# Reading a minibinder interface on acyl carrier protein

The surface that this binder covers on its target, an acyl carrier protein from Alphaproteobacteria, is built from helices and their connecting loops. It combines a hydrophobic patch of valine, leucine, isoleucine and methionine with serines and several acidic side chains. Against it lies a 90-residue minibinder, which makes contact through its β-strands and a loop.

Target sequence: MASVQGDDDLVFHKICSLFEPLNQKGVRLTRETDFIADLEVDSVSVLDVVMDIEDNYDISIPVNTISEIRTIGDLVDAIHSIKKRQA

Starting binder: SPPRRLVPVVILLSNVDPDTGAVELRLRDRDGRVLERAVAKRRKSDPANLLATVIVAEDRLRDVRVTVEDRGQVVPAPITGPIVEVVLPQ

Predicted starting complex, target first:
Amino acid sequence: MASVQGDDDLVFHKICSLFEPLNQKGVRLTRETDFIADLEVDSVSVLDVVMDIEDNYDISIPVNTISEIRTIGDLVDAIHSIKKRQA
Amino acid sequence: SPPRRLVPVVILLSNVDPDTGAVELRLRDRDGRVLERAVAKRRKSDPANLLATVIVAEDRLRDVRVTVEDRGQVVPAPITGPIVEVVLPQ
């Protein structure tokens, strides 16, 4: 495989693992999965995941970015973008 | 009937006592009735502030406000956008 960013994306799999305890309905987690509409997560759970991500990747997610994130894919893309800027 | 659309609103609290790690927030309607509770927490990535999210029905954004509970004080903050910045009083 020349590029595996989407299919074997380690960030995507990590994020899914963080959301799995919140996946009470057992829906298939994809990049299009919306935290509110599909998973019905509450505000406390979303913040906890964001803080876990920042700790796991040793990054700082800007508040403006947090306000724009709606799906797992949005979060994965934000992490890649932040890590690229730090590299 | 279509489901009510819910959107996140980010609350950023500043000027919070350094010894305070968490602050309770309440989402209230225009009559003062508490609709939801949330907790703002201090992040390692931004230790000067506390951050919370509240989930609000999009069609109610103009009718609700956030109140911050800090050391017995209530500081109201209207929702003016997707990010609401609240500076706690000294």
């Amino acid at each position: 495989m020349a590029s595996v960013q989407g299919d074997d994306d380690l960030v995507f799999h990590k994020i899914c693992s963080l959301f799995e305890p919140l996946n009470q309905k057992g829906v298939r987690l994809t990049r299009e999965t919306d935290f509110i509409a599909d998973l019905e997560v509450d505000s406390v759970s979303v913040l906890d995941v964001v803080m876990d991500i920042e700790d796991n990747y040793d990054i700082s997610i800007p508040v403006n970015t947090i306000s724009e994130i709606r799906t797992i894919g949005d979060l994965v893309d934000a992490i890649h973008s932040i890590k690229k800027r730090q590299a | 009937s279509p489901p009510r659309r819910l959107v996140p609103v980010v609350i950023l609290l500043s000027n919070v006592d350094p010894d305070t790690g968490a602050v309770e927030l309440r989402l209230r309607d225009r009559d003062g009735r508490v609709l939801e509770r949330a907790v703002a927490k201090r992040r390692k990535s931004d230790p000067a502030n506390l951050l919370a999210t509240v989930i609000v029905a999009e069609d109610r954004l103009r009718d609700v406000r956030v109140t911050v509970e800090d050391r017995g004080q209530v500081v109201p903050a209207p929702i003016t956008g997707p990010i609401v910045e609240v500076v706690l009083p000294q």

Every structure and every change in binding described here is a prediction, not a measurement. Each mutant is made from, and compared with, the running best, which at first is the starting binder. Mutations always refer to the binder.

## p.Val7Met, p.Leu12Met and p.Arg43Pro

The mutant combining p.Val7Met, p.Leu12Met and p.Arg43Pro is a far poorer predicted binder and is discarded. Val7 and Leu12, in strand 1, only graze the target. Loop residue Arg43, however, lies against target Met51 and Glu54, forms a salt bridge with Glu54 and hydrogen-bonds to the Ile61 backbone. Proline can make neither polar interaction, so it is a plausible culprit, but the mutant has no reliable modelled placement to confirm this.

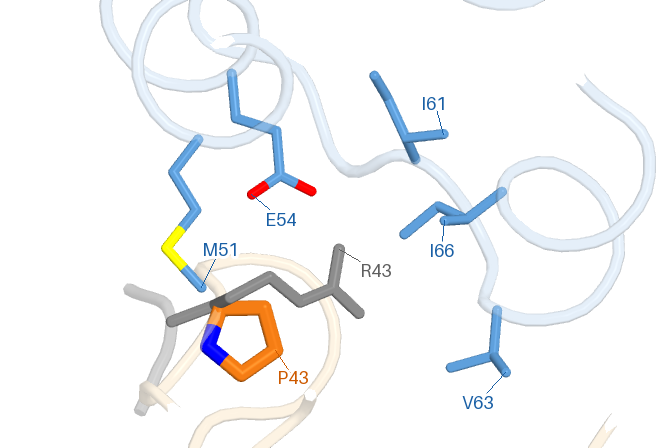
Close-up of p.Arg43Pro near target Met51, Glu54 and Ile61, with the old side chain gray, the new one orange and target residues blue. Each close-up shows one of several predicted models, with close polar atoms joined by dashes; some don't hold up in repeat predictions, and the text doesn't count them.

## p.Pro8Glu

With p.Pro8Glu, predicted binding is essentially unchanged, and proline stays. In strand 1, Pro8 rests against target Ile36 and Arg70, whereas glutamate merely brushes Ile36 and nearby residues. Binder Ser45 gains a backbone hydrogen bond to target Ser60, which may offset the lost packing.

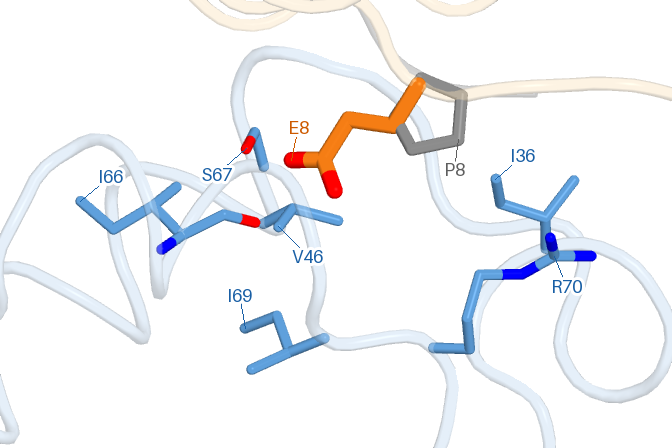
The p.Pro8Glu site with target residues including Ile36, Ser67 and Arg70.

## p.Val39Ile

The predicted effect of p.Val39Ile is neutral, so the running best stands. Both side chains at this strand 3 position only skim target Leu47. The extra methylene group apparently finds nothing useful to bury.

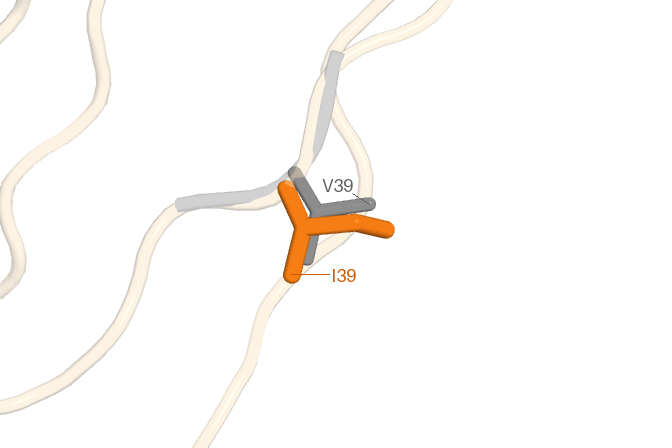
The p.Val39Ile site, with no target residue near enough to draw.

## p.Ser45Asn

The p.Ser45Asn mutant roughly matches the running best in silico and is not adopted. Loop residue Ser45 hydrogen-bonds to target Glu54 and sits against Ser60. Asparagine instead bonds to target Asp58 and the backbone of Ile59, against which it also packs, while binder Leu12 gains contact with target Val63. The two arrangements seem to be of similar value.

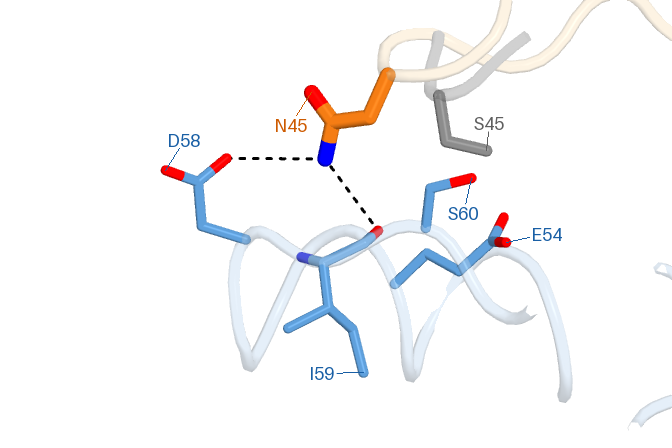
The p.Ser45Asn mutation beside target Glu54, Asp58, Ile59 and Ser60.

## p.Ile83Arg

Introducing p.Ile83Arg is predicted to diminish binding, and isoleucine is retained. From strand 7, Ile83 covers target Val63, Asn64 and Ser67. Arginine keeps the first two but exchanges packing against Ser67 for a hydrogen bond, and binder Val10 gains contact with target Val63. These gains may not repay the cost of partly stripping water from a charge that has no acidic partner.

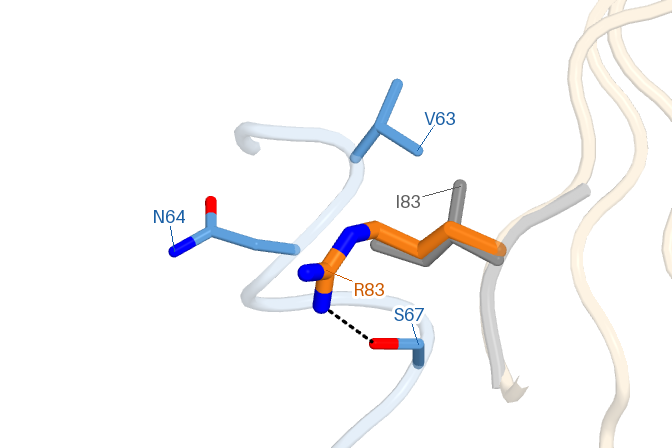
The p.Ile83Arg mutation facing target Val63, Asn64 and Ser67.

## p.Val10Asn, p.Ile55Gln and p.Pro82Ser

Together, p.Val10Asn, p.Ile55Gln and p.Pro82Ser have a strongly negative predicted effect and are dropped. Val10, in strand 1, packs against target Ile66 and Ser67; asparagine shifts to Val63 and hydrogen-bonds to Ser67. Ile55, in strand 4, nestles against target Ile36, Asp42 and Ser43, where glutamine makes only glancing contact. Loop position 82 stays marginal, while binder Leu6 and Pro8 lose their packing. Polar replacements probably loosen this hydrophobic region, though their shares cannot be separated.

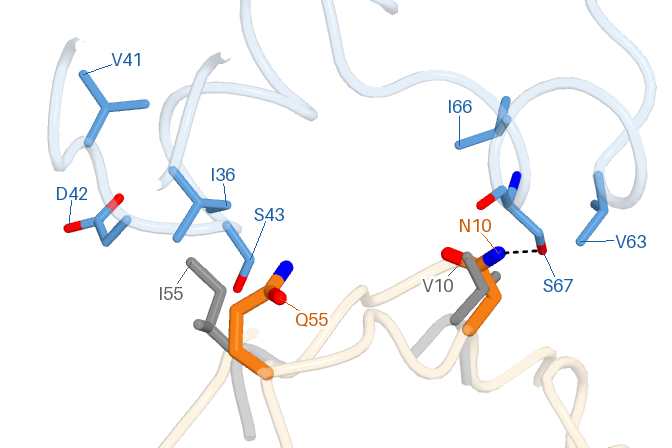
The p.Val10Asn and p.Ile55Gln sites with target Ile36, Ser43, Val63 and Ser67.

## p.Arg43Lys

The p.Arg43Lys mutant underperforms in silico, so arginine remains. Lysine preserves the loop's salt bridge to target Glu54 and hydrogen bond to the Ile61 backbone, but no longer lies against Met51. Elsewhere, binder Lys44 gains a salt bridge to target Asp55, and binder Lys41 loses its packing against target Leu47. Charge alone seems insufficient here: arginine's longer reach and flat guanidinium group probably supply useful packing too.

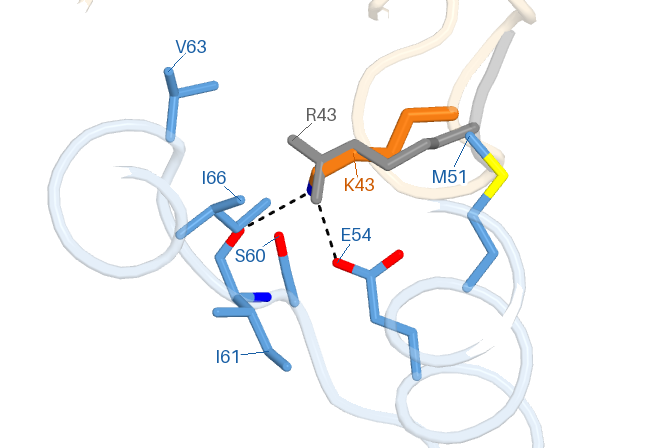
The p.Arg43Lys mutation near target Met51, Glu54 and Ile61.

## p.Glu36Gln, p.Lys41Asn and p.Ser45Arg

Combining p.Glu36Gln, p.Lys41Asn and p.Ser45Arg gives a poorer predicted binder, which is set aside. In strand 3, position 36 still just grazes target Ser43, but shortening Lys41 removes a salt bridge to target Asp48 and packing against Leu47 and Met51. In the loop, Arg45 pairs with target Asp58 and bonds to the Glu54 backbone, while binder Arg43 loses packing against target Met51 and Glu54. The new ion pair apparently cannot cover these losses.

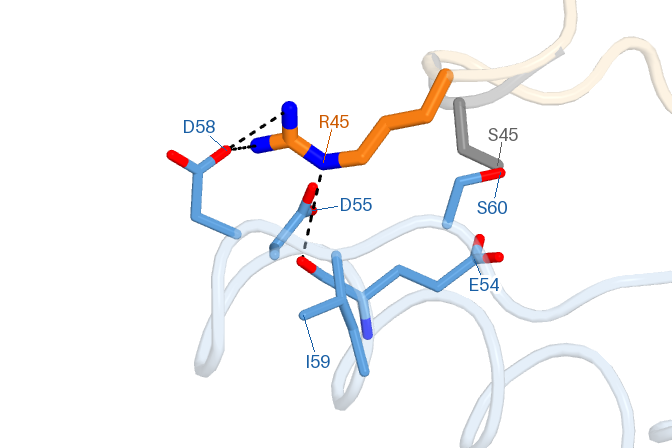
The p.Ser45Arg site with target Glu54, Asp58 and Ser60.

## p.Leu6Tyr, p.Thr53Gln and p.Ile83His

The predicted effect of p.Leu6Tyr, p.Thr53Gln and p.Ile83His is negative, and none is kept. Tyr6, in strand 1, gives up leucine's close fit against target Ile36, and His83 loses target Ser67. In strand 4, Gln53 retains threonine's backbone hydrogen bond to target Ser43 and packs against Ser43 and Leu47, while binder Lys41 loses its packing on that leucine. Lost packing may explain the result, but the glutamine's own effect is unresolved.

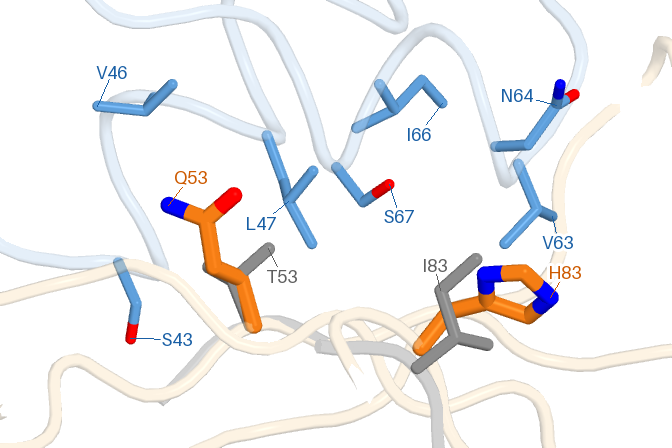
The p.Ile83His and p.Thr53Gln sites with target Ser43, Leu47, Val63 and Asn64.

## p.Arg5Asn, p.Val10Lys and p.Pro82Tyr

The mutant carrying p.Arg5Asn, p.Val10Lys and p.Pro82Tyr underperforms severely in silico and is rejected. Loop positions 5 and 82 have little or no target contact before or after. The binder docks differently, with Lys10 leaving valine's site at target Ile66 and Ser67 to pair with Glu54, hydrogen-bond to Ser60 and the Ile61 backbone, and lie against Val63. A charge on this hydrophobic face may disfavor the original arrangement, although the other mutations could contribute.

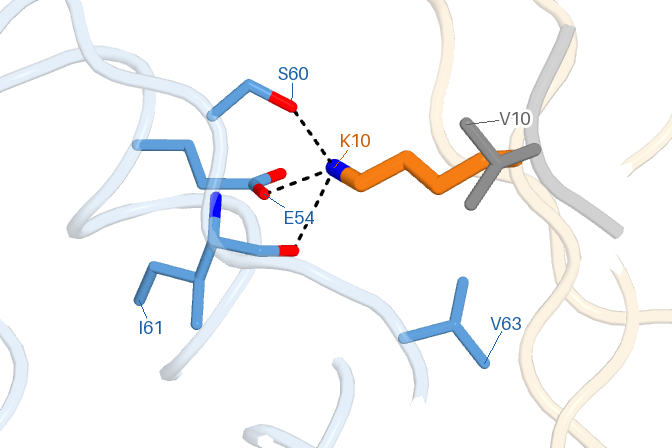
The p.Val10Lys site near target Glu54, Ser60, Ile61 and Val63, with the old binder superimposed on the new pose.

## p.Leu12Tyr, p.Arg43Asn and p.Leu51Val

Jointly, p.Leu12Tyr, p.Arg43Asn and p.Leu51Val are predicted to diminish binding greatly, leaving the running best in place. No trustworthy complex emerges, so only the old contacts offer clues. Asparagine lacks the charge and length with which Arg43 engages target Glu54. Valine may be too short to span target Leu47 and Val63 as Leu51 does from strand 4, and tyrosine adds bulk where Leu12 just reaches that same valine.

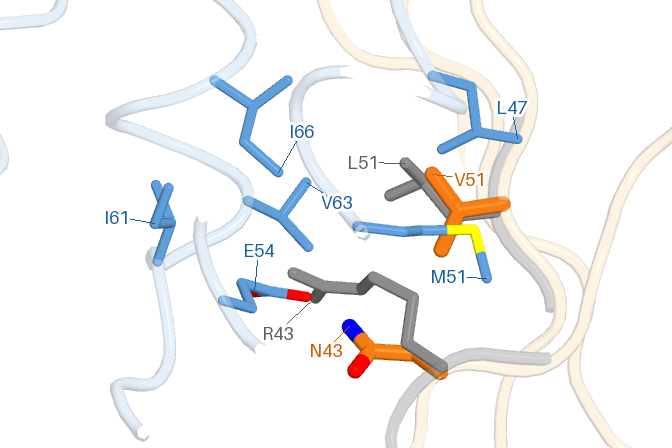
The p.Arg43Asn and p.Leu51Val sites overlaid on the earlier pose, near target Leu47, Glu54 and Val63.

## p.Glu36Thr

Predicted binding holds about level with p.Glu36Thr, which is not carried forward. Glu36, in strand 3, makes only slight contact with target Ser43, and threonine has no persistent partner. The position seems to contribute little in this background.

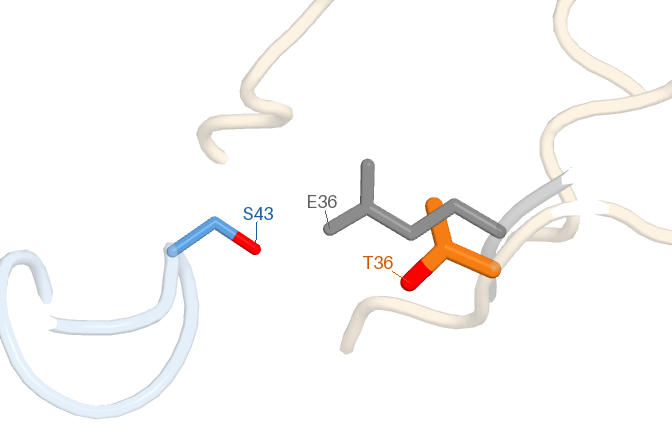
The p.Glu36Thr mutation beside target Ser43.

## p.Glu36Leu, p.Leu51Tyr and p.Ile83Ala

A much poorer predicted binder results from p.Glu36Leu, p.Leu51Tyr and p.Ile83Ala, and it is abandoned. Its placement on the target is uncertain. Position 36 is peripheral, but tyrosine may crowd the site of Leu51 against target Leu47 and Val63, while alanine removes most of the side chain covering target Val63, Asn64 and Ser67. Both overfilling and underfilling could be at work.

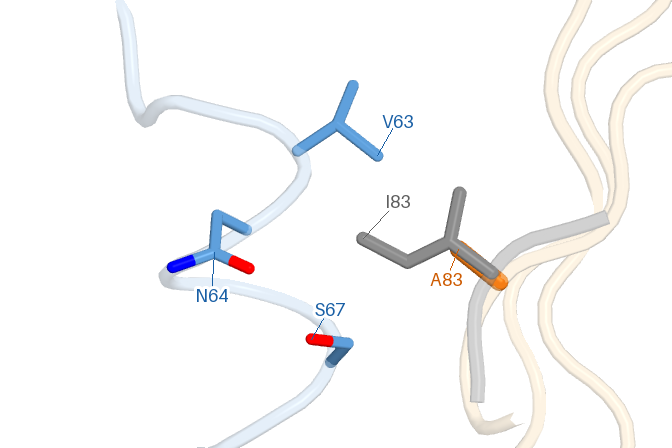
The p.Ile83Ala site overlaid on the earlier pose, with target Val63, Asn64 and Ser67.

## p.Arg43Gly, p.Ser45Tyr and p.Ala52Phe

For p.Arg43Gly, p.Ser45Tyr and p.Ala52Phe, the predicted effect is sharply negative, and the running best is unchanged. Again there is no dependable docked structure. Glycine deletes the side chain that engages target Met51, Glu54 and Ile61. Large rings also replace Ser45, by target Ser60, and strand 4 residue Ala52, near target Leu47, so crowding might compound that loss.

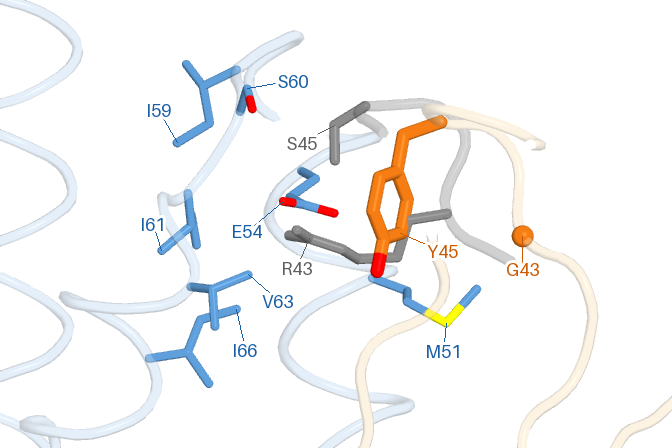
The p.Arg43Gly and p.Ser45Tyr sites overlaid on the earlier pose, near target Met51, Glu54 and Ser60.

## p.Thr53Leu

On its own, p.Thr53Leu is predicted to boost binding, and this mutant becomes the running best. In strand 4, leucine keeps the hydrogen bond from its own backbone to target Ser43. It gives up threonine's side-chain bond to the Ser43 backbone and packs against target Val46 instead. Burying nonpolar surface here appears to be worth more than the hydroxyl's hydrogen bond.

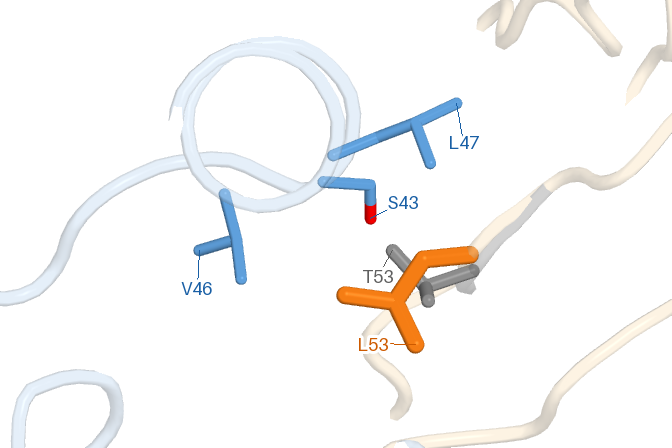
The p.Thr53Leu mutation facing target Ser43, Val46 and Leu47.

## p.Lys41Arg

Adding p.Lys41Arg makes no appreciable difference in silico, so lysine stays. Either residue reaches from strand 3 to pair with target Asp48 and lie against Met51, though arginine loses Leu47. At target Ser43, binder Leu53 gains packing while binder Ile55 loses a backbone hydrogen bond. Unlike position 43, this site seems to accept either long, positive side chain.

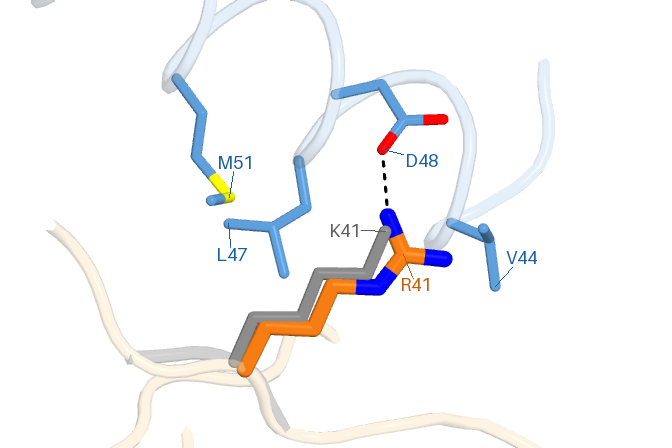
The p.Lys41Arg mutation with target Val44, Leu47, Asp48 and Met51.

## p.Leu27Asp, p.Lys44Arg and p.Leu53Met

The mutant with p.Leu27Asp, p.Lys44Arg and p.Leu53Met outperforms the running best in silico and replaces it. Position 27, in strand 2, has no stable target contact either way. In the loop, Arg44 forms a salt bridge with target Asp55, which lysine scarcely reaches. Flexible Met53 keeps the backbone bond to target Ser43 and extends its packing from Val46 to Ser43 and Leu47.

Meanwhile, binder Lys41 loses packing against target Leu47, and binder Ile55 loses its backbone bond to target Ser43. The ion pair and broader packing plausibly outweigh these losses, but no single mutation can be credited.

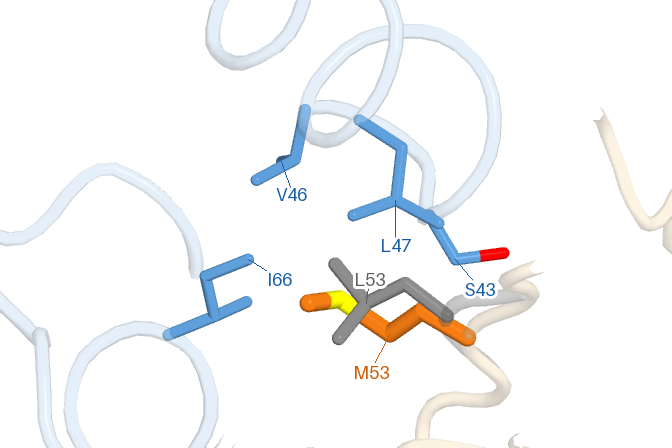
The p.Leu53Met site with target Ser43, Val46, Leu47 and Ile66.

## The design with p.Leu27Asp, p.Lys44Arg and p.Thr53Met

The overall best design carries p.Leu27Asp, p.Lys44Arg and p.Thr53Met. It is a better predicted binder than the starting design, and its interface is modelled with confidence.

Final binder: SPPRRLVPVVILLSNVDPDTGAVELRDRDRDGRVLERAVAKRRRSDPANLLAMVIVAEDRLRDVRVTVEDRGQVVPAPITGPIVEVVLPQ

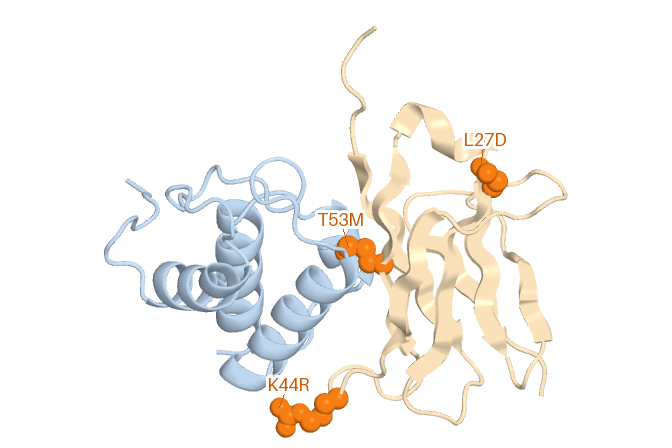
The whole final complex, with the target pale blue, the binder pale orange and side chains that differ from the start as orange spheres.

## What this target wants from a binder

The predictions favor a hydrophobic strand face that fits the target closely. Binder position 53 does best with leucine or methionine reaching target Val46, while its backbone bonds to Ser43. Around it, binder Leu6 and Ile55 cover target Ile36, binder Leu51 meets target Leu47, and binder Val10 and Ile83 lie along the target's Val63 to Ser67 stretch. Aliphatic side chains appear to suit these surrounding sites, although only position 83 is tested alone.

Toward the acidic residues, the predictions favor long, positive side chains: lysine or arginine at binder position 41 for target Asp48, and arginine in particular at 43 for target Glu54 and Met51. Arginine at 44, pairing with target Asp55, probably helps too. Binder positions 8, 36, 39 and 45 tolerate the single substitutions tried, without predicted gain.

The changes to avoid, by the same predictions, are replacing binder Arg43 and putting arginine at 83. The combined mutants also caution against polar or charged residues at 10 and 55, shortening 41, and resizing side chains that already fit. A new hydrogen bond or salt bridge should always be weighed against the packing it displaces.